Side-chain edits in a minibinder against a MobA-like NTP transferase domain

The target is a MobA-like NTP transferase domain-containing protein from Peptostreptococcaceae.

Target sequence: MFNIACIIMASGLSKRMGKNKLLLQFKEKEIFKYVLDAVNLSDISQRIVVSSYDEILDYAEGLKNFKTVKNSENTLGQSKSILLGINNSDICDGFMFLPCDMPFITHSLINDICSFFYQDSKCIAVPRVNTKNSMPTIFPYYLKADLLNISGDVGGREIIRSNPKILRYIDIKNPLLLQDIDTKEDYIKFKNV

Starting binder sequence: SREERIRELEREAARYEDMLRALERAMNRYPLGDPVEKALKAIMREVLGARAAVYFELAELRQ

The predicted pose of the binder on its target:
Amino acid sequence: MFNIACIIMASGLSKRMGKNKLLLQFKEKEIFKYVLDAVNLSDISQRIVVSSYDEILDYAEGLKNFKTVKNSENTLGQSKSILLGINNSDICDGFMFLPCDMPFITHSLINDICSFFYQDSKCIAVPRVNTKNSMPTIFPYYLKADLLNISGDVGGREIIRSNPKILRYIDIKNPLLLQDIDTKEDYIKFKNV
Amino acid sequence: SREERIRELEREAARYEDMLRALERAMNRYPLGDPVEKALKAIMREVLGARAAVYFELAELRQ
Repeated sequence: MFNIACIIMASGLSKRMGKNKLLLQFKEKEIFKYVLDAVNLSDISQRIVVSSYDEILDYAEGLKNFKTVKNSENTLGQSKSILLGINNSDICDGFMFLPCDMPFITHSLINDICSFFYQDSKCIAVPRVNTKNSMPTIFPYYLKADLLNISGDVGGREIIRSNPKILRYIDIKNPLLLQDIDTKEDYIKFKNV
Repeated sequence: SREERIRELEREAARYEDMLRALERAMNRYPLGDPVEKALKAIMREVLGARAAVYFELAELRQ
């Protein structure tokens, strides 16, 4: 069991897909279920789902050791989800911010990123795909106040940008594992992969 | 004994958790970026590392 608070961000509207893409059927189940099911199988100890959608919250309540947080203002973006998730967590070693639109993520990858974080838990663990930063990112607990003070930020990017000396990168060889579904083109392209 | 070492480490981990909670309360009394907040944050970082080391030793002993 990793003493990590995983904040699953399931509140936002798709900027490019219109209404709630997380509720769209993707292969065998809704997009959001892939991420929640992967976390459910992981070794993460604190599992916080932040969503504006009762369907997502209801599903999470049927899973093991999930805490659900209603975000009634789904137009405020990921920064509100981060604040609500942190404020509903207990003391831990770090915060993982996990988008709910990554249907290919696995519990093994989640556990690998946690293990990487613990190799030097004073540093921010940043996944990288093809030299580009990705999520899920793990921030050490001592950065909690910094994370709570961000405005309009997505996934703590301002803190990453401002603190290059405490970053550690884990290179993810298979870019599919961290592929999100953000546009209709993504949906069509990856539905049959 | 091994059992005595495990209980000792469990008590140490509990003390680190108490320290982290106290450090967080103290940090909250200062604005972000204040010299005192920065000093307390640096201490919290070291305490988190020490607690993680305790948990790694506990995992080894319990295997």

All structures here are predicted, and every binding outcome is computed from them rather than measured.

1. Once glutamate 24 to aspartate is introduced, the binder is predicted to bind about as tightly as before. In the binder's first helix, Glu24 forms a salt bridge with target Lys144, and both packs against and hydrogen-bonds to target Tyr141. The shorter aspartate keeps only the salt bridge, while binder Met44 gains contact with Tyr141. Retaining the charge may be what makes the change tolerable. The starting design remains the running best.

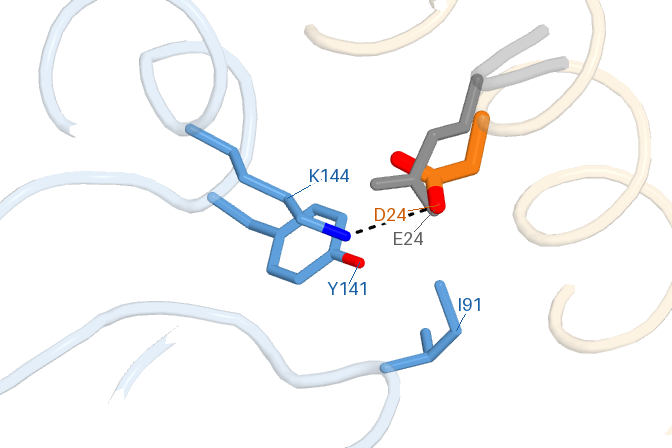
Glutamate 24 to aspartate near target Ile91, Tyr141 and Lys144, with the old side chain gray, the new one orange and target residues blue. Each close-up shows one of several predicted models, with close polar atoms joined by dashes; some don't hold up in repeat predictions, and the text doesn't count them.

2. This variant carries arginine 45 to aspartate. The predicted outcome is a large loss of affinity. Arg45, in the second helix, lies against target Lys122 and Tyr142, whereas the aspartate variant cannot be placed on the target with confidence. A short carboxylate probably cannot replace the packing surface of arginine's long side chain, though this remains an inference without a reliable structure. Arg45 stays.

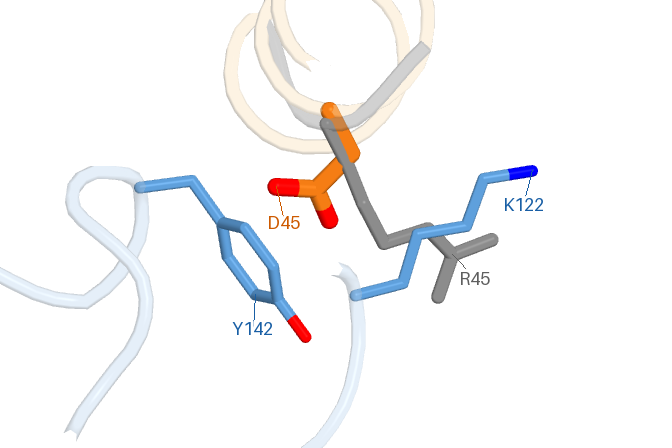
Arginine 45 to aspartate, overlaid on the earlier design's pose, with target Lys122 and Tyr142.

3. Phenylalanine 56 to serine, compared with the running best, produces roughly equivalent predicted binding. Neither side chain makes a steady contact with the target from this position late in the second helix, so removing the ring appears to cost the interface little. The edit is not carried forward.

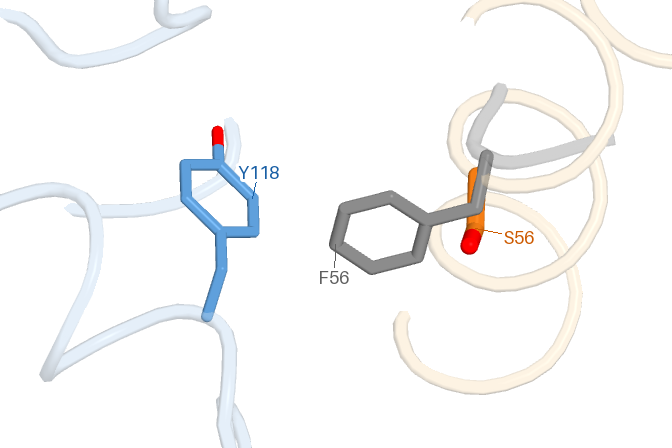
Phenylalanine 56 to serine, with target Tyr118.

4. Introducing glutamate 37 to histidine raises the binder's predicted affinity. Glu37, in the second helix, holds its negative charge close to that of target Asp146. Histidine is mostly uncharged at neutral pH and only grazes target Ala145. With so little new contact, relief of charge repulsion is the likely source of the gain. This variant becomes the running best.

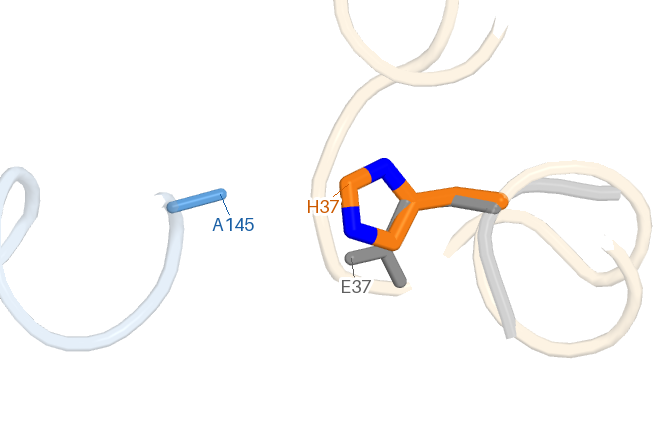
Glutamate 37 to histidine, with target Ala145.

5. Once arginine 21 to tyrosine is introduced, the modelled binding becomes much weaker. From the first helix, Arg21 packs against target Ile91 and forms a salt bridge with its loop neighbour Asp90. Tyrosine preserves the packing but has no positive charge to offer Asp90. The comparison suggests that the ion pair is an important part of this residue's contribution, and Arg21 is retained.

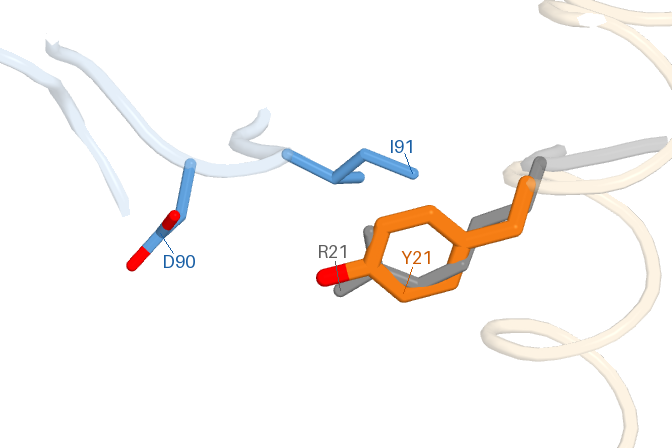
Arginine 21 to tyrosine, with target Asp90 and Ile91.

6. Here the edit is leucine 32 to histidine. The predicted outcome is a steep fall in affinity. Leu32, in the loop between the binder's helices, rests on Ala145, Asp146 and Asn149 of a target helix. Histidine touches the same residues and adds hydrogen bonds to Asp146 and Asn149, so the contacts alone do not explain the loss. One possibility is that those bonds fail to repay the cost of stripping water from a polar ring. Leucine is kept.

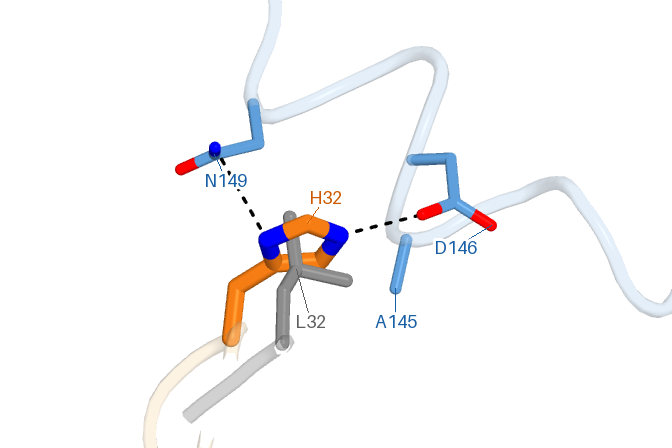
Leucine 32 to histidine, with target Ala145, Asp146 and Asn149.

7. Alanine 52 to valine, set against the running best, produces tighter predicted binding. Ala52, in the second helix, already touches target Tyr118. Valine keeps that contact and extends to target Asp93, and binder Phe56, one helical turn away, now also settles against Tyr118. The branched side chain seems to fill spare room and extend the nonpolar patch around the tyrosine ring. Val52 joins His37 in the running best.

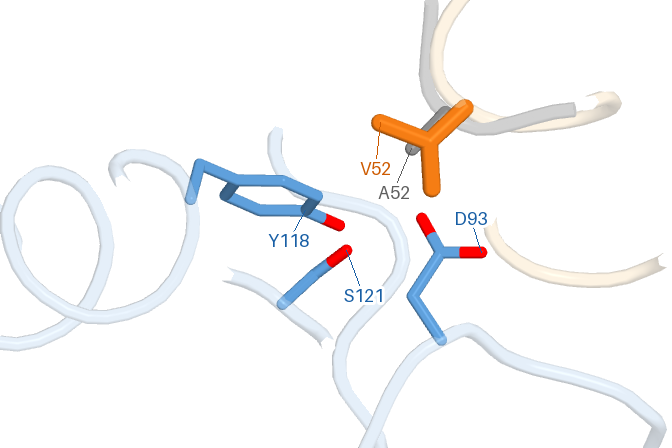
Alanine 52 to valine, with target Asp93, Tyr118 and Ser121.

8. Introducing glutamate 24 to lysine sharply lowers the predicted affinity. Glu24 packs against target Tyr141 and Lys144, with a hydrogen bond to the first and a salt bridge to the second. The lysine variant has no reliable bound structure. Reversing the charge would turn attraction to Lys144 into repulsion, a reading consistent with the earlier tolerance of aspartate. The edit is dropped.

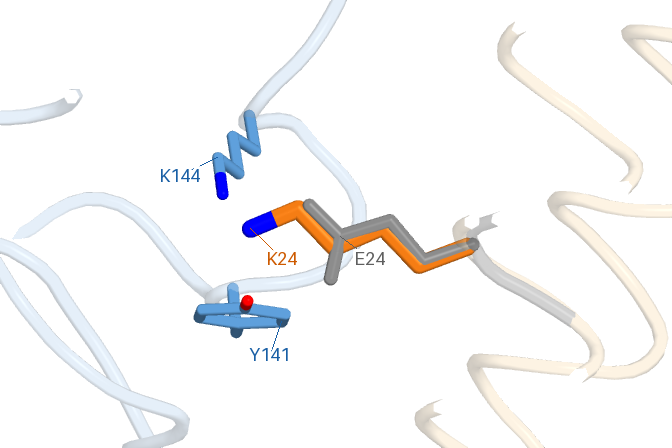
Glutamate 24 to lysine, overlaid on the earlier design's pose, with target Tyr141 and Lys144.

9. Once leucine 48 to phenylalanine is introduced, the binder is expected to bind far more weakly. Leu48, in the second helix, packs against both target Tyr141 and Tyr142. Phenylalanine keeps Tyr141 but leaves Tyr142, reaching instead to target Asp93, Ser121 and Pro140, while binder Met44 gains contact with Tyr141. The flat, bulky ring apparently fits the tyrosine pair less well than leucine does, and its wider reach does not compensate. Leu48 stays.

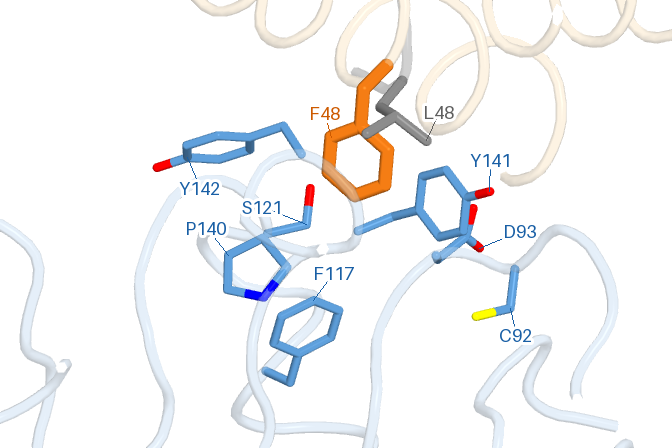
Leucine 48 to phenylalanine, with surrounding target residues including Asp93, Ser121, Pro140, Tyr141 and Tyr142.

10. This variant combines glutamate 24 to leucine with arginine 51 to histidine. The predicted outcome is a large loss of affinity. In the running best, Glu24 pairs with target Lys144 and hydrogen-bonds to Tyr141, while Arg51, in the second helix, pairs with target Asp93. The variant's position on the target is uncertain. Both replacements remove a charge that supports a salt bridge, so either or both could be responsible. Neither is kept.

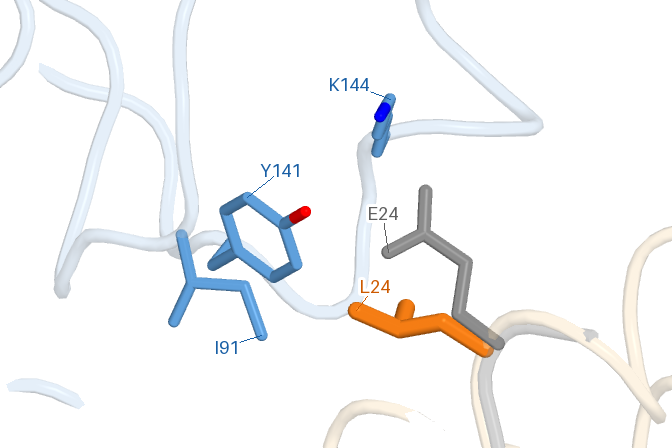
Glutamate 24 to leucine, overlaid on the earlier design's pose, with target Ile91, Tyr141 and Lys144.

11. Glutamate 46 to methionine together with leucine 48 to histidine, compared with the running best, produces much looser predicted binding. Glu46, in the second helix, forms a salt bridge with target Lys122, whereas methionine finds no steady partner. His48 keeps leucine's contact with target Tyr142 but loses Tyr141, touching Asp93 and hydrogen-bonding to the backbone of Ser121 instead. Binder Met44 gains contact with Tyr141, and binder Arg45 gains a hydrogen bond to Tyr142 but now has its positive charge near Lys122. Poorer charge pairing and poorer packing are both plausible causes, and cannot be separated. Both edits are dropped.

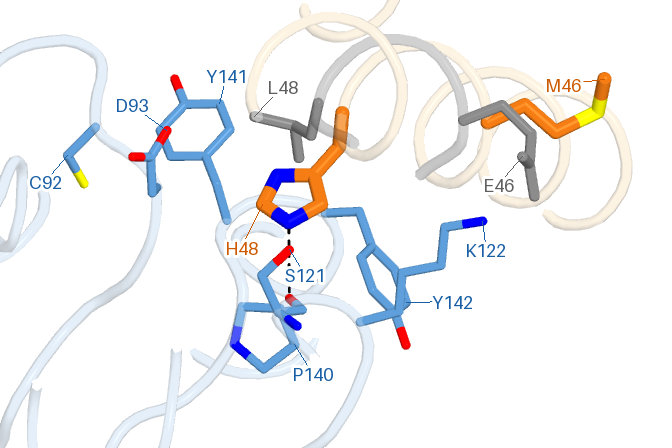
Leucine 48 to histidine and glutamate 46 to methionine, with target residues including Asp93, Ser121, Lys122, Tyr141 and Tyr142.

12. Introducing leucine 20 to isoleucine along with glutamate 24 to aspartate raises the predicted affinity. Leu20, in the first helix, packs against target Ile91, and isoleucine reaches both Ile91 and Tyr141. Asp24 keeps the salt bridge to target Lys144, though it no longer packs against that residue, and this time preserves the hydrogen bond and packing with Tyr141. Binder Met44 also meets Tyr141, so closer enclosure of this ring may underlie the gain. Aspartate alone made little difference in the starting design, but isoleucine is never tried alone, and the credit belongs to the pair. Both enter the running best.

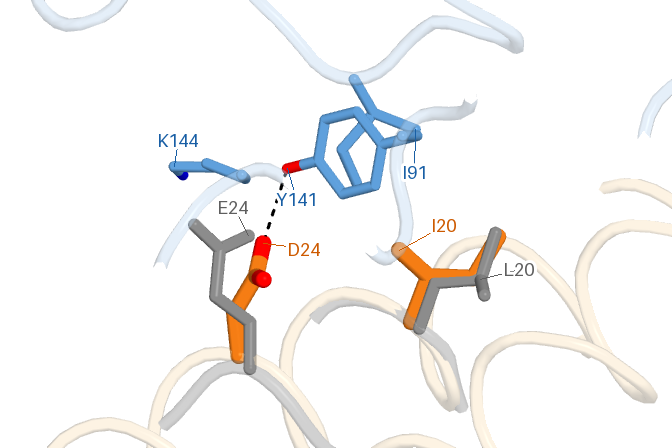
Glutamate 24 to aspartate and leucine 20 to isoleucine, with target Ile91, Tyr141 and Lys144.

13. Once serine 1 to glycine and leucine 32 to valine are introduced, the binder is predicted to be neither appreciably tighter nor weaker. At the binder's amino terminus, neither serine nor glycine steadily touches the target. In the loop, valine retains leucine's contacts with target Ala145 and Asn149 but loses Asp146. The smaller nonpolar group appears to cover enough of this surface. The running best is unchanged.

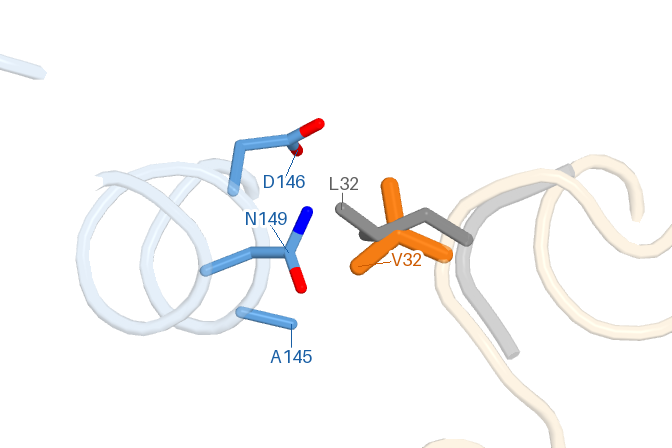
Leucine 32 to valine, with target Ala145, Asp146 and Asn149.

14. The edit in this variant is aspartate 34 to histidine. The predicted outcome is essentially no change in affinity. Position 34 lies in the binder's connecting loop, and neither residue makes a steady target contact. Unlike Glu37, this acid has no like charge close by on the target, which may be why removing it brings no benefit. Asp34 stays.

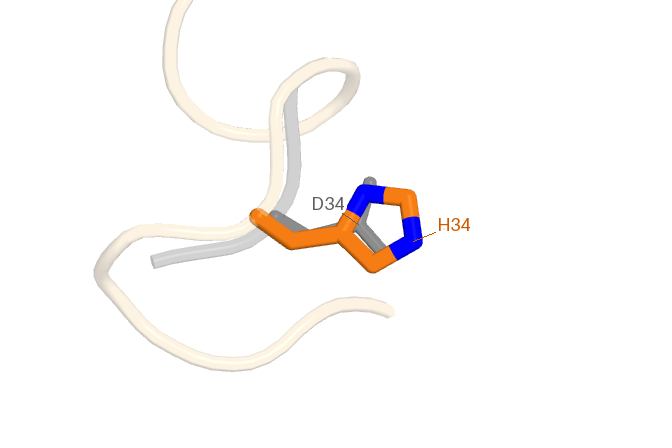
Aspartate 34 to histidine, with no target residue close enough to be drawn.

15. Leucine 32 to valine on its own, compared with the running best, produces about the same predicted binding. Here valine touches target Ala145, Asp146 and Asn149, just as leucine does. Taken with the histidine variant, this suggests that aliphatic character matters more at this position than exact length. Leu32 is retained.

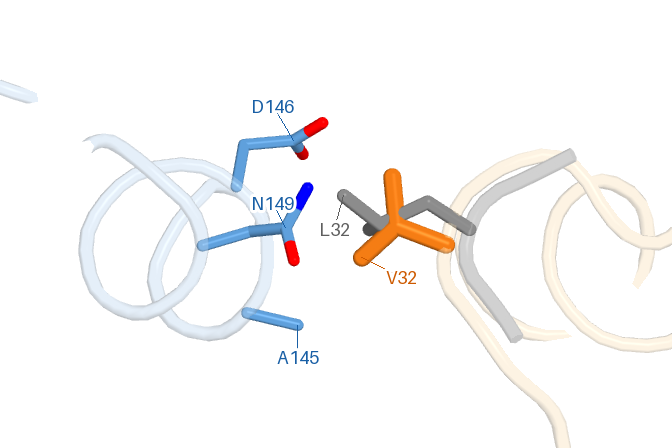
Leucine 32 to valine as a single edit, with target Ala145, Asp146 and Asn149.

The best design overall is variant 12, which carries leucine 20 to isoleucine, glutamate 24 to aspartate, glutamate 37 to histidine and alanine 52 to valine. Its interface is modelled with confidence, and it is predicted to bind far more tightly than the starting design.

Final binder sequence: SREERIRELEREAARYEDMIRALDRAMNRYPLGDPVHKALKAIMREVLGARVAVYFELAELRQ

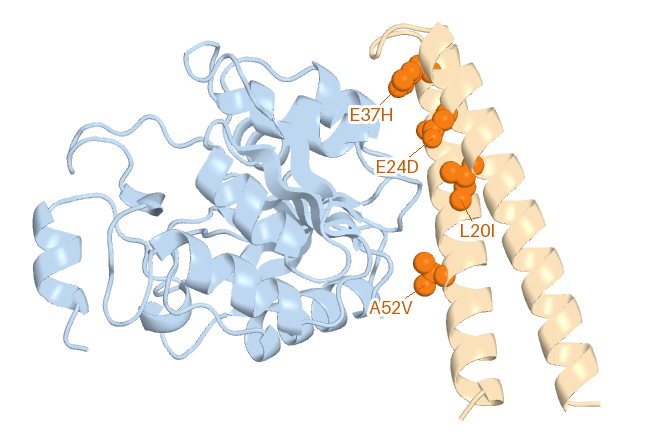
The whole final complex, with the target pale blue, the binder pale orange and the side chains that differ from the start as orange spheres.

Against this target, the predictions favor nonpolar packing around Tyr141 and Tyr142, supplied by binder Ile20, Met44 and Leu48 and supported by the long side chain of Arg45. They also favor valine at binder position 52, which with Phe56 covers target Tyr118, and leucine or valine at position 32, against target Ala145, Asp146 and Asn149.

Around this packing, the predictions favor complementary charges: arginine at binder position 21 for target Asp90, and an acid at 24 for target Lys144, with aspartate accompanied by Ile20 in the best design. That design also pairs binder Lys41 with Asp146, Glu46 with Lys122 and Arg51 with Asp93, although none of these three is tested in isolation.

The predictions argue against an acid at binder position 37, near target Asp146, and against tyrosine at 21, lysine at 24, histidine at 32, aspartate at 45 and phenylalanine at 48. Added contacts or hydrogen bonds are no guarantee of a predicted gain where an aliphatic side chain already fits.